# Fitting a nanobody to an HrcA C-terminal domain protein

A helical tryptophan, accompanied by leucines and charged side chains, marked the site on this target, the heat-inducible transcription repressor HrcA C-terminal domain-containing protein from Candidatus Parcubacteria bacterium. All structures and outcomes here are computed predictions, plausible but untested by experiment.

Target sequence: MLTKRQEEILKKLIEDYVKLATPISSEFFEKRHKIGISPPTIRLEFQKLTQQGFLEKPYISSGRIPTDKGYRYFVDNLLEEKIFEIEKLIEEKVEEELKFLQNLMKSLAQISKSLILSYLKKEKMVLKEGWEEILKEPEFLNKESVFKFLDFLEEFEGEIEKLKLNSGIKIYIGKENPLKAGKDFTLIVSRMKILNKEGIFALFGPTRMDYNRNIGLIKSLRRYFEKTCQRRS

Starting nanobody: QVQLVESGGGLVQPGGSLRLSCAASGFTFRDYSFNWYRQVPGQGLEWVTSISIDGSASYADSVKGRFTVSRDNPKSTVSLQMNSLKPEDTGVYYCMALSVTGKSSAHWGQGTQVTVSS

Predicted complex (target, then binder):
Amino acid sequence: MLTKRQEEILKKLIEDYVKLATPISSEFFEKRHKIGISPPTIRLEFQKLTQQGFLEKPYISSGRIPTDKGYRYFVDNLLEEKIFEIEKLIEEKVEEELKFLQNLMKSLAQISKSLILSYLKKEKMVLKEGWEEILKEPEFLNKESVFKFLDFLEEFEGEIEKLKLNSGIKIYIGKENPLKAGKDFTLIVSRMKILNKEGIFALFGPTRMDYNRNIGLIKSLRRYFEKTCQRRS
Amino acid sequence: QVQLVESGGGLVQPGGSLRLSCAASGFTFRDYSFNWYRQVPGQGLEWVTSISIDGSASYADSVKGRFTVSRDNPKSTVSLQMNSLKPEDTGVYYCMALSVTGKSSAHWGQGTQVTVSS
């Protein structure tokens, strides 16, 4: 367990890095956050967090970025998930269930800045939205990165029936991914009744992700579908 | 056989216009989103614009207001209208198709050169 000071520093560094996509120096952090801790102490805590494996330097003389372990600690201990009213994302009545789902998924992708995948189990149907959102991200500015991501999606699709998902939400950060091609990405996945049909909902993105927003979005979506299903049964 | 063929590139003066076209064959066009990237000299690829299956488009900040992407499902073509061109728009423009339904797949064209030169 980290000290309260270390937790505050890790949380703020993660929030900065998610927004900026640039390594965070202790000098930048000190000027940005006015947290009542002396500059030498901030530098020492950066070093300790790095030694403990929560931060790393991507190159010599760089600032720090979070590791997969750092993001995992944030998700498990520092999360302040956002709550969404999914009803407000449905601005137009759409008669066809498939078109309705695709429109909703497009809105979710825009909010999460991620690729959204729905799997409808009975239909054996995979739907994806959000390519335009994920391709904007710094991690995807070259063909190799796009191909790695496509390999991940292909592996996920091939293993989707074999995934053992409990009633909750699973979050796989970087190297935690059970899929070999997923080691550079985050997957948030949940079994859901999507429009009263058994399915799987997945969110894919870089490990540099706003976990408060995206975890909150998926939880809010689950509640929306659960509420809708219960009222009709 | 799957093919994406870009055309319409060329040399143009700053402030001019070009219209790029991407002709697709060998796959179900309506199931794919389409994307334009450009390879800028001395740099990596830069995302330019995307158009989803419903015709909704998004643009990089650097081209917003100047470029318009469209798709013609019956003709299996995507077009990129480029207006008010700047020297910074110089590069090789690639059309890329990404599946929205079914199994994940990507298809790339060979690219078309756009040169904006005073």
């Amino acid at each position: 367990m980290l000290t309260k000071r270390q937790e505050e520093i890790l949380k703020k560094l993660i929030e900065d890095y998610v927004k900026l996509a640039t390594p965070i120096s202790s000098e930048f952090f000190e000027k940005r956050h006015k947290i009542g801790i002396s500059p030498p102490t901030i530098r020492l805590e950066f070093q300790k967090l790095t030694q403990q494996g929560f931060l790393e330097k991507p190159y010599i003389s760089s600032g720090r970025i979070p590791t997969d372990k750092g993001y995992r600690y944030f998700v498990d201990n520092l999360l302040e998930e956002k709550i969404f009213e999914i009803e407000k994302l449905i601005e137009e009545k759409v008669e066809e269930e498939l078109k309705f789902l695709q429109n909703l998924m497009k809105s979710l992708a825009q909010i999460s800045k991620s690729l959204i995948l729905s799997y409808l189990k009975k239909e054996k149907m995979v739907l994806k939205e959000g390519w335009e959102e994920i391709l904007k991200e710094p991690e995807f500015l070259n063909k190799e990165s796009v191909f790695k991501f496509l390999d991940f999606l292909e592996e996920f699709e091939g293993e989707i029936e074999k995934l053992k998902l409990n009633s909750g939400i699973k979050i796989y950060i970087g190297k935690e991914n059970p899929l070999k091609a997923g080691k550079d990405f985050t997957l948030i996945v949940s079994r859901m009744k999507i429009l009263n049909k058994e399915g799987i909902f997945a969110l894919f993105g870089p490990t540099r992700m706003d976990y408060n927003r995206n975890i909150g979005l998926i939880k809010s979506l689950r509640r929306y579908f659960e509420k809708t299903c219960q009222r009709r049964s | 056989q799957v093919q994406l063929v870009e055309s319409g590139g060329g040399l143009v003066q700053p402030g001019g216009s070009l219209r790029l076209s991407c002709a697709a064959s060998g796959f179900t066009f309506r199931d794919y989103s389409f994307n334009w990237y450009r390879q800028v000299p001395g740099q990596g690829l830069e995302w330019v614009t995307s158009i989803s299956i419903d015709g909704s488009a998004s643009y990089a900040d650097s081209v917003k207001g100047r470029f318009t992407v469209s798709r013609d499902n019956p003709k299996s073509t995507v077009s990129l209208q480029m207006n008010s061109l700047k020297p910074e728009d110089t590069g090789v423009y690639y059309c890329m198709a990404l599946s929205v339904t079914g199994k994940s797949s990507a298809h790339w064209g060979q690219g078309t050169q756009v040169t904006v030169s005073s």

Numbering is sequential along each chain, not by an antibody scheme. Initially, the binder's CDR3 lay against that tryptophan, Trp131, and reached the target's strand at Lys128 and its helix from Leu150 to Glu157. CDR2 met target Lys106 and Glu132, while framework residues helped cover target Leu135, Lys143 and Phe147. Each variant was made from the parent sequence, the best design at that point, and compared with it.

## 1. S56W/V100E

Binder Ser56 had hydrogen-bonded to target Lys106, and binder Val100 had paired backbones with target Lys128. The replacements were predicted to impair binding. Trp56 found no stable partner, Glu100 only grazed target Trp131, and binder Ser52 also lost its bond to Lys106. Losing hydrogen bonds in both loops probably contributed.

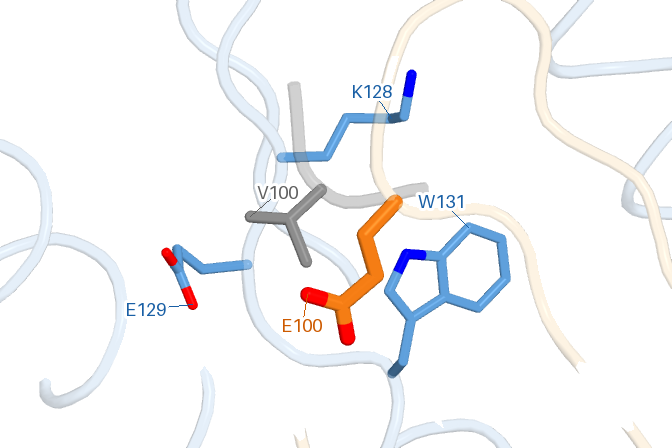
V100E, with the old side chain gray, the new one orange, and target Lys128, Glu129 and Trp131 blue. The close-ups each come from a single predicted structure, whose polar contacts are dashed; a bond that most other predictions lack is treated as absent in the text.

## 2. S50T/K103S

Binder Ser50 had rested against target Glu132, while binder Lys103 had brushed target Lys128 and Glu157. This variant came out level in the prediction and was not kept. Both new residues made the same contacts as before, suggesting that the lysine's charge mattered little in this pose.

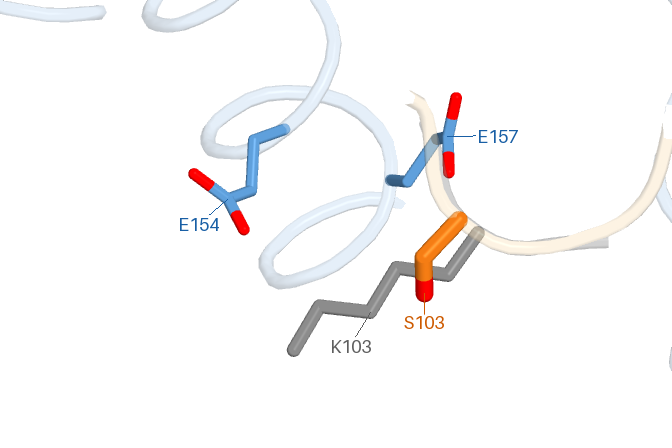
K103S beside target Glu154 and Glu157.

## 3. S104N/A106D

Binder Ser104 had touched target Leu153 and hydrogen-bonded to Glu157, and binder Ala106 had sat on target Leu150. The pair came out far behind in the prediction. No reliable pose emerged. Placing a carboxylate against leucine could be costly, although neither replacement was tested alone.

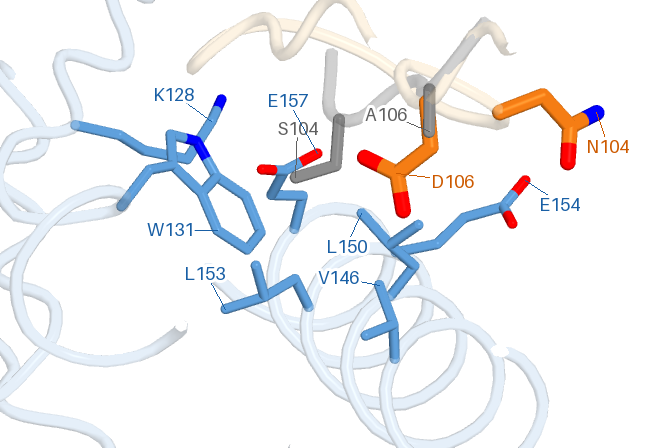
S104N/A106D laid onto the parent's pose, near target Leu150, Leu153 and Glu157.

## 4. S99V/S104R

Binder Ser99 had made a backbone hydrogen bond to target Trp131, while binder Ser104 had engaged target Leu153 and Glu157. Replacing both was predicted to impair binding severely. The nanobody could not be placed with confidence, perhaps because arginine was too long for a position so close to the helix.

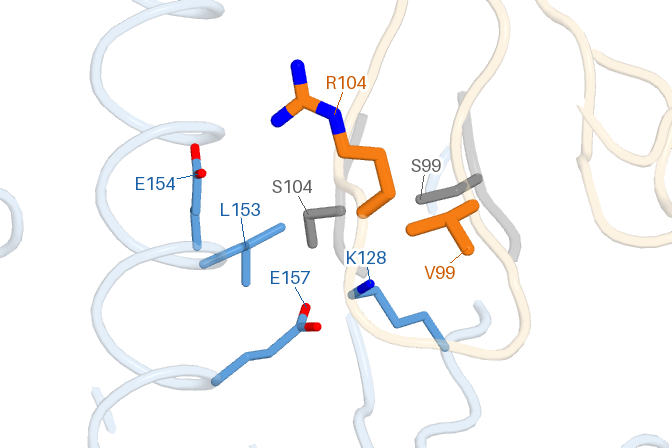
S99V/S104R with target Lys128, Leu153, Glu154 and Glu157.

## 5. K103Y/S104R

Binder Lys103 had only skimmed target Lys128 and Glu157, whereas its neighbor Ser104 had hydrogen-bonded to Glu157. The prediction put this variant far behind. Its pose was too uncertain to read contacts from. Arg104 was again a suspect, though the bulky tyrosine could also have contributed.

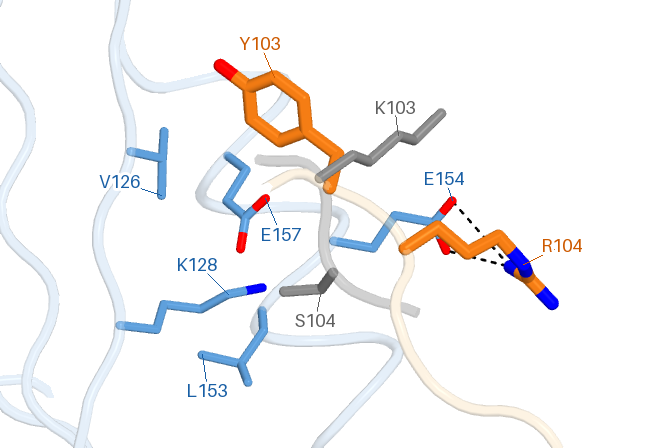
K103Y/S104R near target Val126, Lys128, Leu153 and Glu157.

## 6. N35P/S104R

In the binder, Asn35 of CDR1 had leaned on target Leu135, and Ser104 had met target Leu153 and Glu157. This combination came out behind in the prediction. Pro35 still reached Leu135, but Arg104 held no lasting contact. Nearby target glutamates apparently were not enough to accommodate a long, positive side chain.

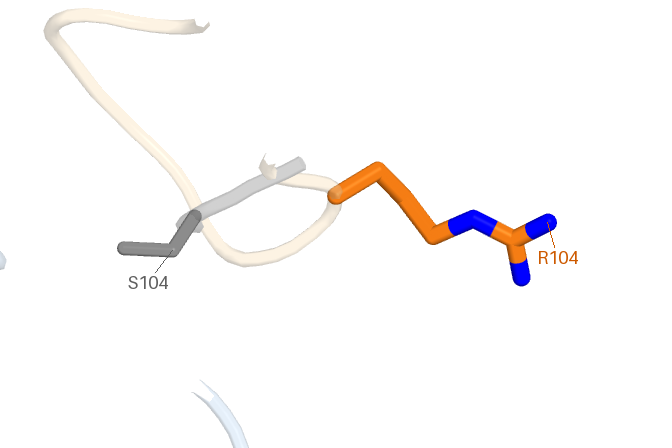
S104R, with the old binder laid onto the new pose and no target residue close enough to draw.

## 7. I53K/V100I

Binder Ile53 had scarcely reached target Gln102, and binder Val100 had shared a backbone hydrogen bond with target Lys128. Predicted binding was essentially unchanged, so the parent sequence stayed. Lys53 had no steady partner, while Ile100 nestled against target Lys128 and Trp131. That packing may have been offset by losses elsewhere, including binder Ser99's bond to Trp131.

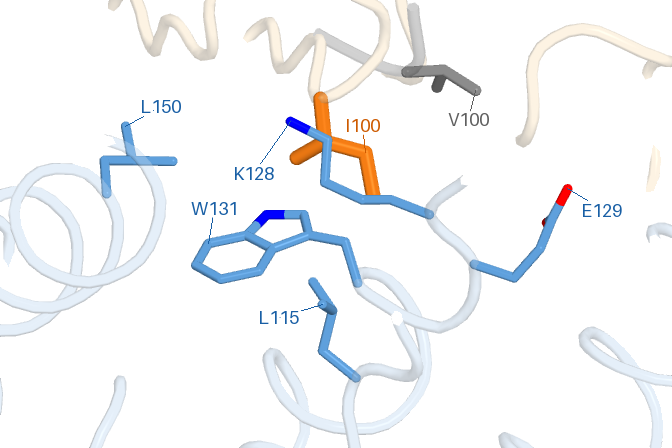
V100I, with the old binder laid onto the new pose, near target Lys128, Trp131 and Leu150.

## 8. L98I/S104P

Binder Leu98 had lain against target Trp131 and Leu150, and binder Ser104 against target Leu153 and Glu157. The replacements were predicted to improve binding, and both entered the parent sequence.

Ile98 kept the leucine's partners and added target Leu135. Pro104 gave up the hydrogen bonds to Glu157 but fitted against target Leu150, Leu153 and Glu154. In the binder's framework, Tyr37 traded packing against Leu135 for a hydrogen bond to its backbone, and both Tyr37 and Leu45 reached target Leu141. Isoleucine's branching and proline's compact, nonpolar ring plausibly suited this leucine-rich surface, but their contributions could not be separated.

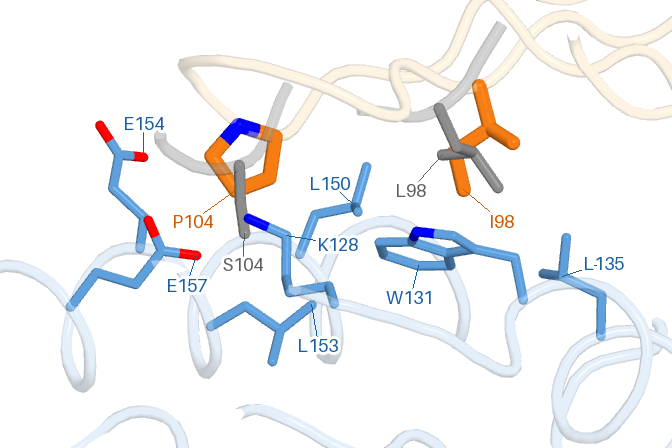
L98I/S104P among target Trp131, Leu135, Leu150, Leu153 and Glu154.

## 9. S50P/S52G

Binder Ser50 had contacted target Glu132, which binder Ser52 now touched only lightly. The prediction showed no real change, and neither replacement was retained. Pro50 stayed against Glu132, Gly52 made no stable contact, and binder Tyr37 lost its recent interactions. The hydroxyl at position 50 seemed dispensable.

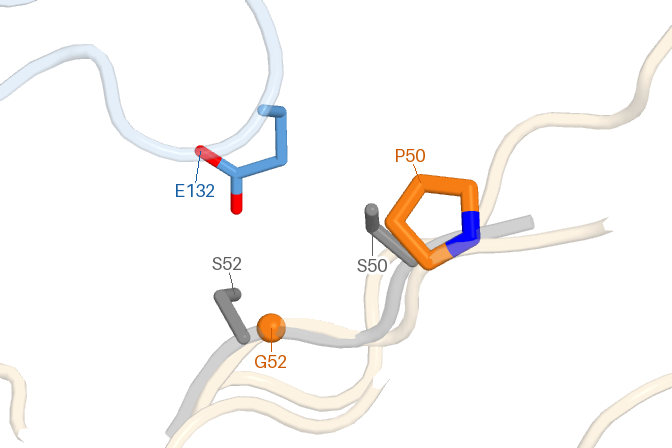
S50P/S52G beside target Glu132.

## 10. S58P/S105N

Binder Ser58 and Ser105 had made glancing contacts with target Glu132 and Leu150, respectively. The variant came out even in the prediction and was set aside. Pro58 settled against Glu132, while Asn105 remained marginal. Extra packing at this edge apparently counted for little.

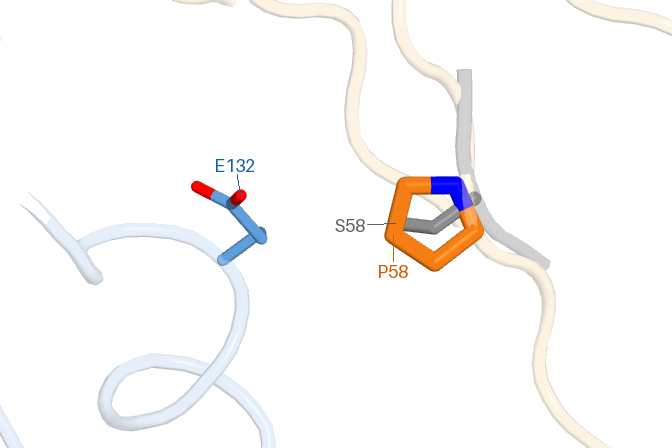
S58P beside target Glu132.

## 11. N35H/T101Q

By now binder Asn35 only brushed target Leu135, and binder Thr101 had no consistent partner. This pair came out ahead in the prediction and was carried forward.

His35 packed against Leu135, and Gln101 hydrogen-bonded to the backbone of target Lys128. Binder Ser99 and Gly102 regained backbone hydrogen bonds to target Trp131 and Lys128, respectively. The larger ring may have filled a gap while the longer amide secured CDR3 along the strand, though either could have supplied the benefit.

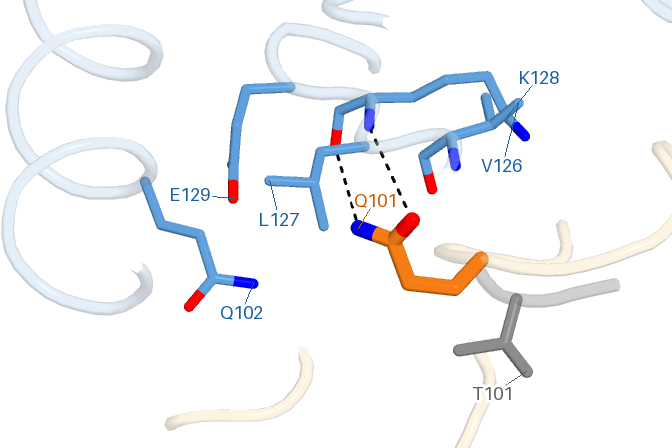
T101Q alongside target Val126, Leu127, Lys128 and Glu129.

## 12. S56W/G102D

Binder Ser56 no longer had a steady contact, whereas binder Gly102 had a backbone hydrogen bond to target Lys128. Together, the replacements were predicted to impair binding. Trp56 stayed unengaged, and Asp102 merely grazed target Lys128 and Glu157. Binder Ile98 lost target Leu150, and binder Ser99 lost its bond to target Trp131. The loop may have needed glycine's flexibility, although S56W had also appeared in an earlier setback.

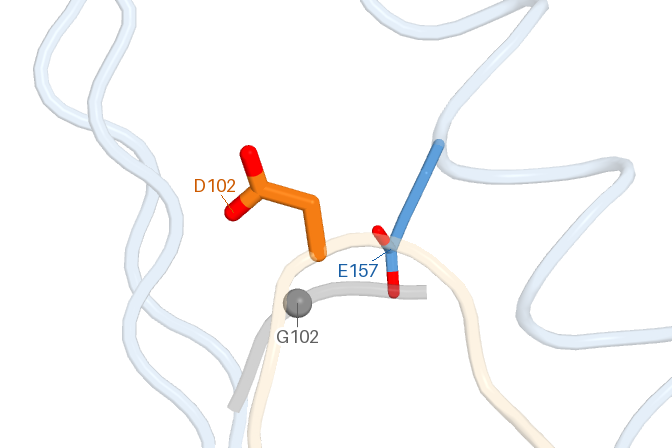
G102D near target Glu157.

## 13. P104N/S105R

Binder Pro104 had covered target Leu150, Leu153, Glu154 and Glu157, with binder Ser105 at the fringe of Leu150. Predicted binding held steady, and the parent sequence was kept. Asn104 retained both leucine contacts and hydrogen-bonded to target Lys128, Glu154 and Glu157. Arg105 remained peripheral, and binder Lys103 lost a salt bridge it had acquired with Glu154. A compact polar residue thus seemed acceptable at 104, casting suspicion on A106D in variant 3, albeit in a different parent.

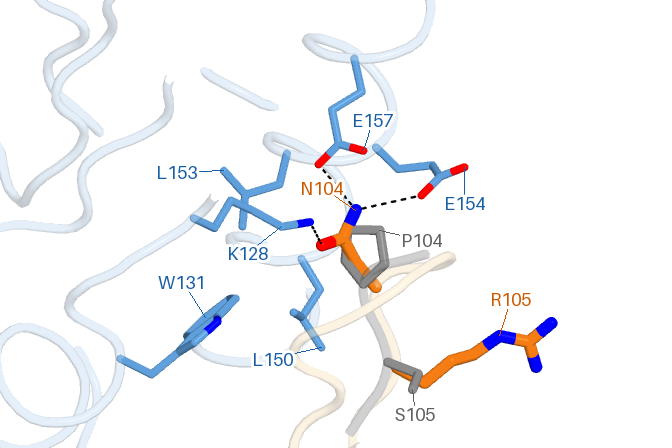
P104N/S105R with target Lys128, Leu150, Leu153, Glu154 and Glu157.

## 14. S50N/V100Y

Binder Ser50 had rested on target Glu132, and binder Val100 had lightly touched target Lys128 and Trp131. The variant fell behind in the prediction. Asn50 preserved its contact, while Tyr100 packed against Trp131 and hydrogen-bonded to Glu132. These contacts did not explain the decline.

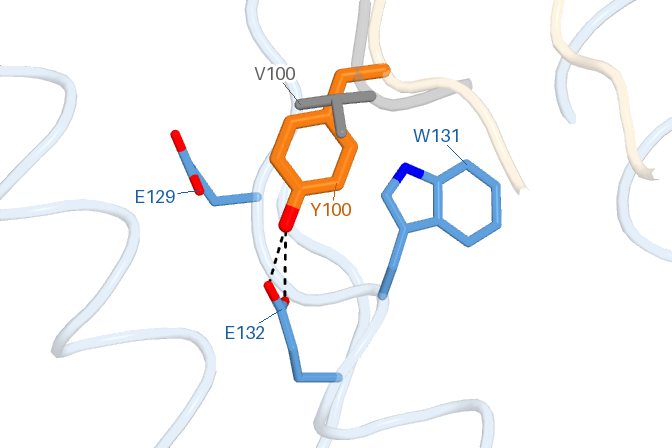
V100Y near target Glu129, Trp131 and Glu132.

## 15. H35D/K103Y

Binder His35 had sat against target Leu135, and binder Lys103 had formed a salt bridge with target Glu154. The changes were predicted to impair binding greatly. No dependable pose remained. Aspartate would bring negative charge near target Leu135 and Glu132, while tyrosine would remove the ion pair, so either could have been responsible.

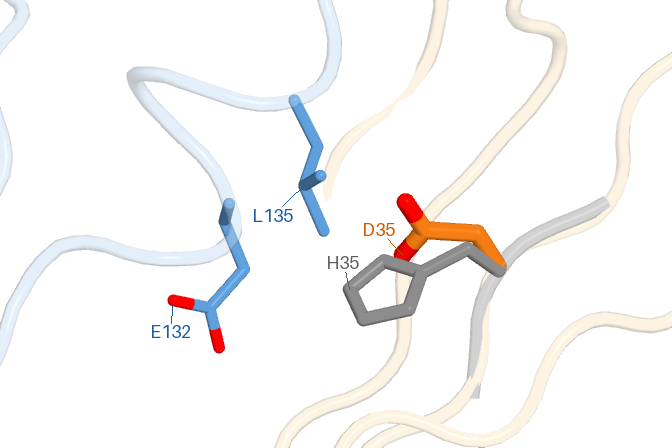
H35D laid onto the parent's pose, beside target Glu132 and Leu135.

## 16. S99I/S105V

Binder Ser99 had made a backbone hydrogen bond to target Trp131, and binder Ser105 had hardly met target Leu150. The prediction placed this variant ahead, making it the parent sequence.

Both positions kept the same contacts, but packing appeared elsewhere: binder His35, Val100 and Gln101 settled against target Glu132, Trp131 and Lys128, respectively. Beta-branched side chains favor extended backbones, so the pair may have helped indirectly by shaping CDR3.

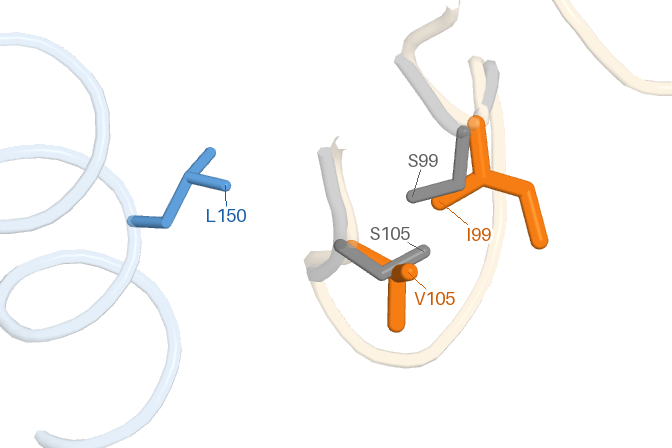
S99I/S105V with target Leu150.

## 17. S50G/I98L

Binder Ser50 had touched target Glu132, while binder Ile98 had spanned target Trp131, Leu135 and Leu150. These replacements were predicted to impair binding. Gly50 lost its contact, and binder Leu98 and Met96 both missed Leu135, although binder Trp47 picked it up. Binder Ile99 also lost its bond to Trp131. This fitted a preference for isoleucine at 98, but removing the side chain at 50 may also have mattered.

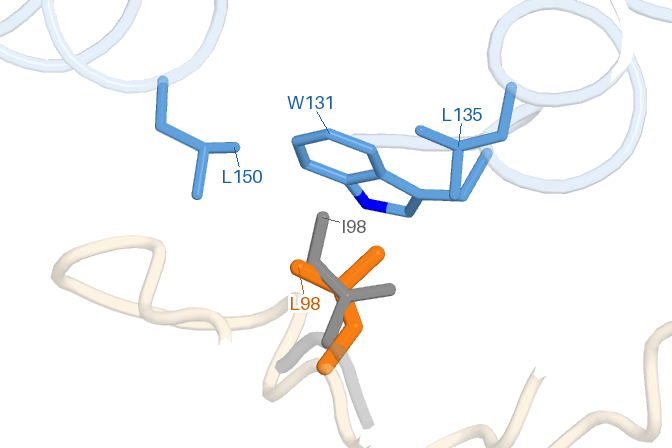
I98L against target Trp131, Leu135 and Leu150.

## The final design and what the target favored

Variant 16 was the overall best, carrying N35H/L98I/S99I/T101Q/S104P/S105V. It came out far ahead of the start in the prediction, with a confidently modelled interface.

Final sequence: QVQLVESGGGLVQPGGSLRLSCAASGFTFRDYSFHWYRQVPGQGLEWVTSISIDGSASYADSVKGRFTVSRDNPKSTVSLQMNSLKPEDTGVYYCMAIIVQGKPVAHWGQGTQVTVSS

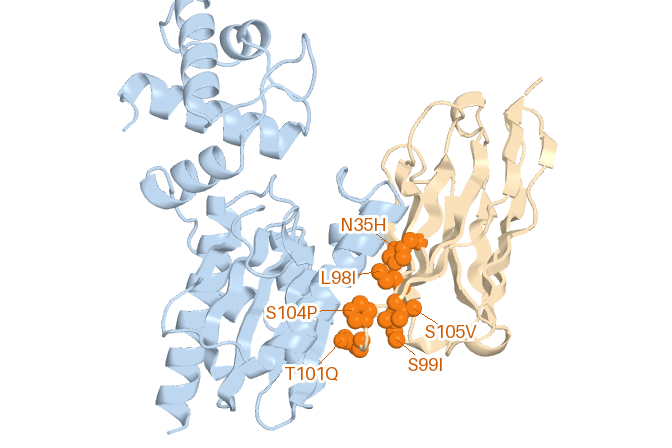
The final complex, with the target pale blue, the binder pale orange, and side chains differing from the start as orange spheres.

The predictions favored close coverage of the target's Trp131, Leu135 and Leu150, with isoleucine at binder position 98 supported by His35 and Met96. Along the target's strand they favored binder Gln101, which could reach the backbone, followed by flexible Gly102. Against the target's helix, binder position 104 suited a compact proline or asparagine, with Lys103 paired to target Glu154. Beta-branched residues at 99 and 105 appeared to support this loop. Around it, binder Tyr37, Leu45, Trp47 and Trp108 supplied framework packing, and binder Asp54 paired with target Lys106.

The predictions disfavored binders carrying arginine at 104, tyrosine at 100 or 103, tryptophan at 56, or acidic residues at 35, 100, 102 or 106. Because every replacement came with another, each of these preferences remains an inference.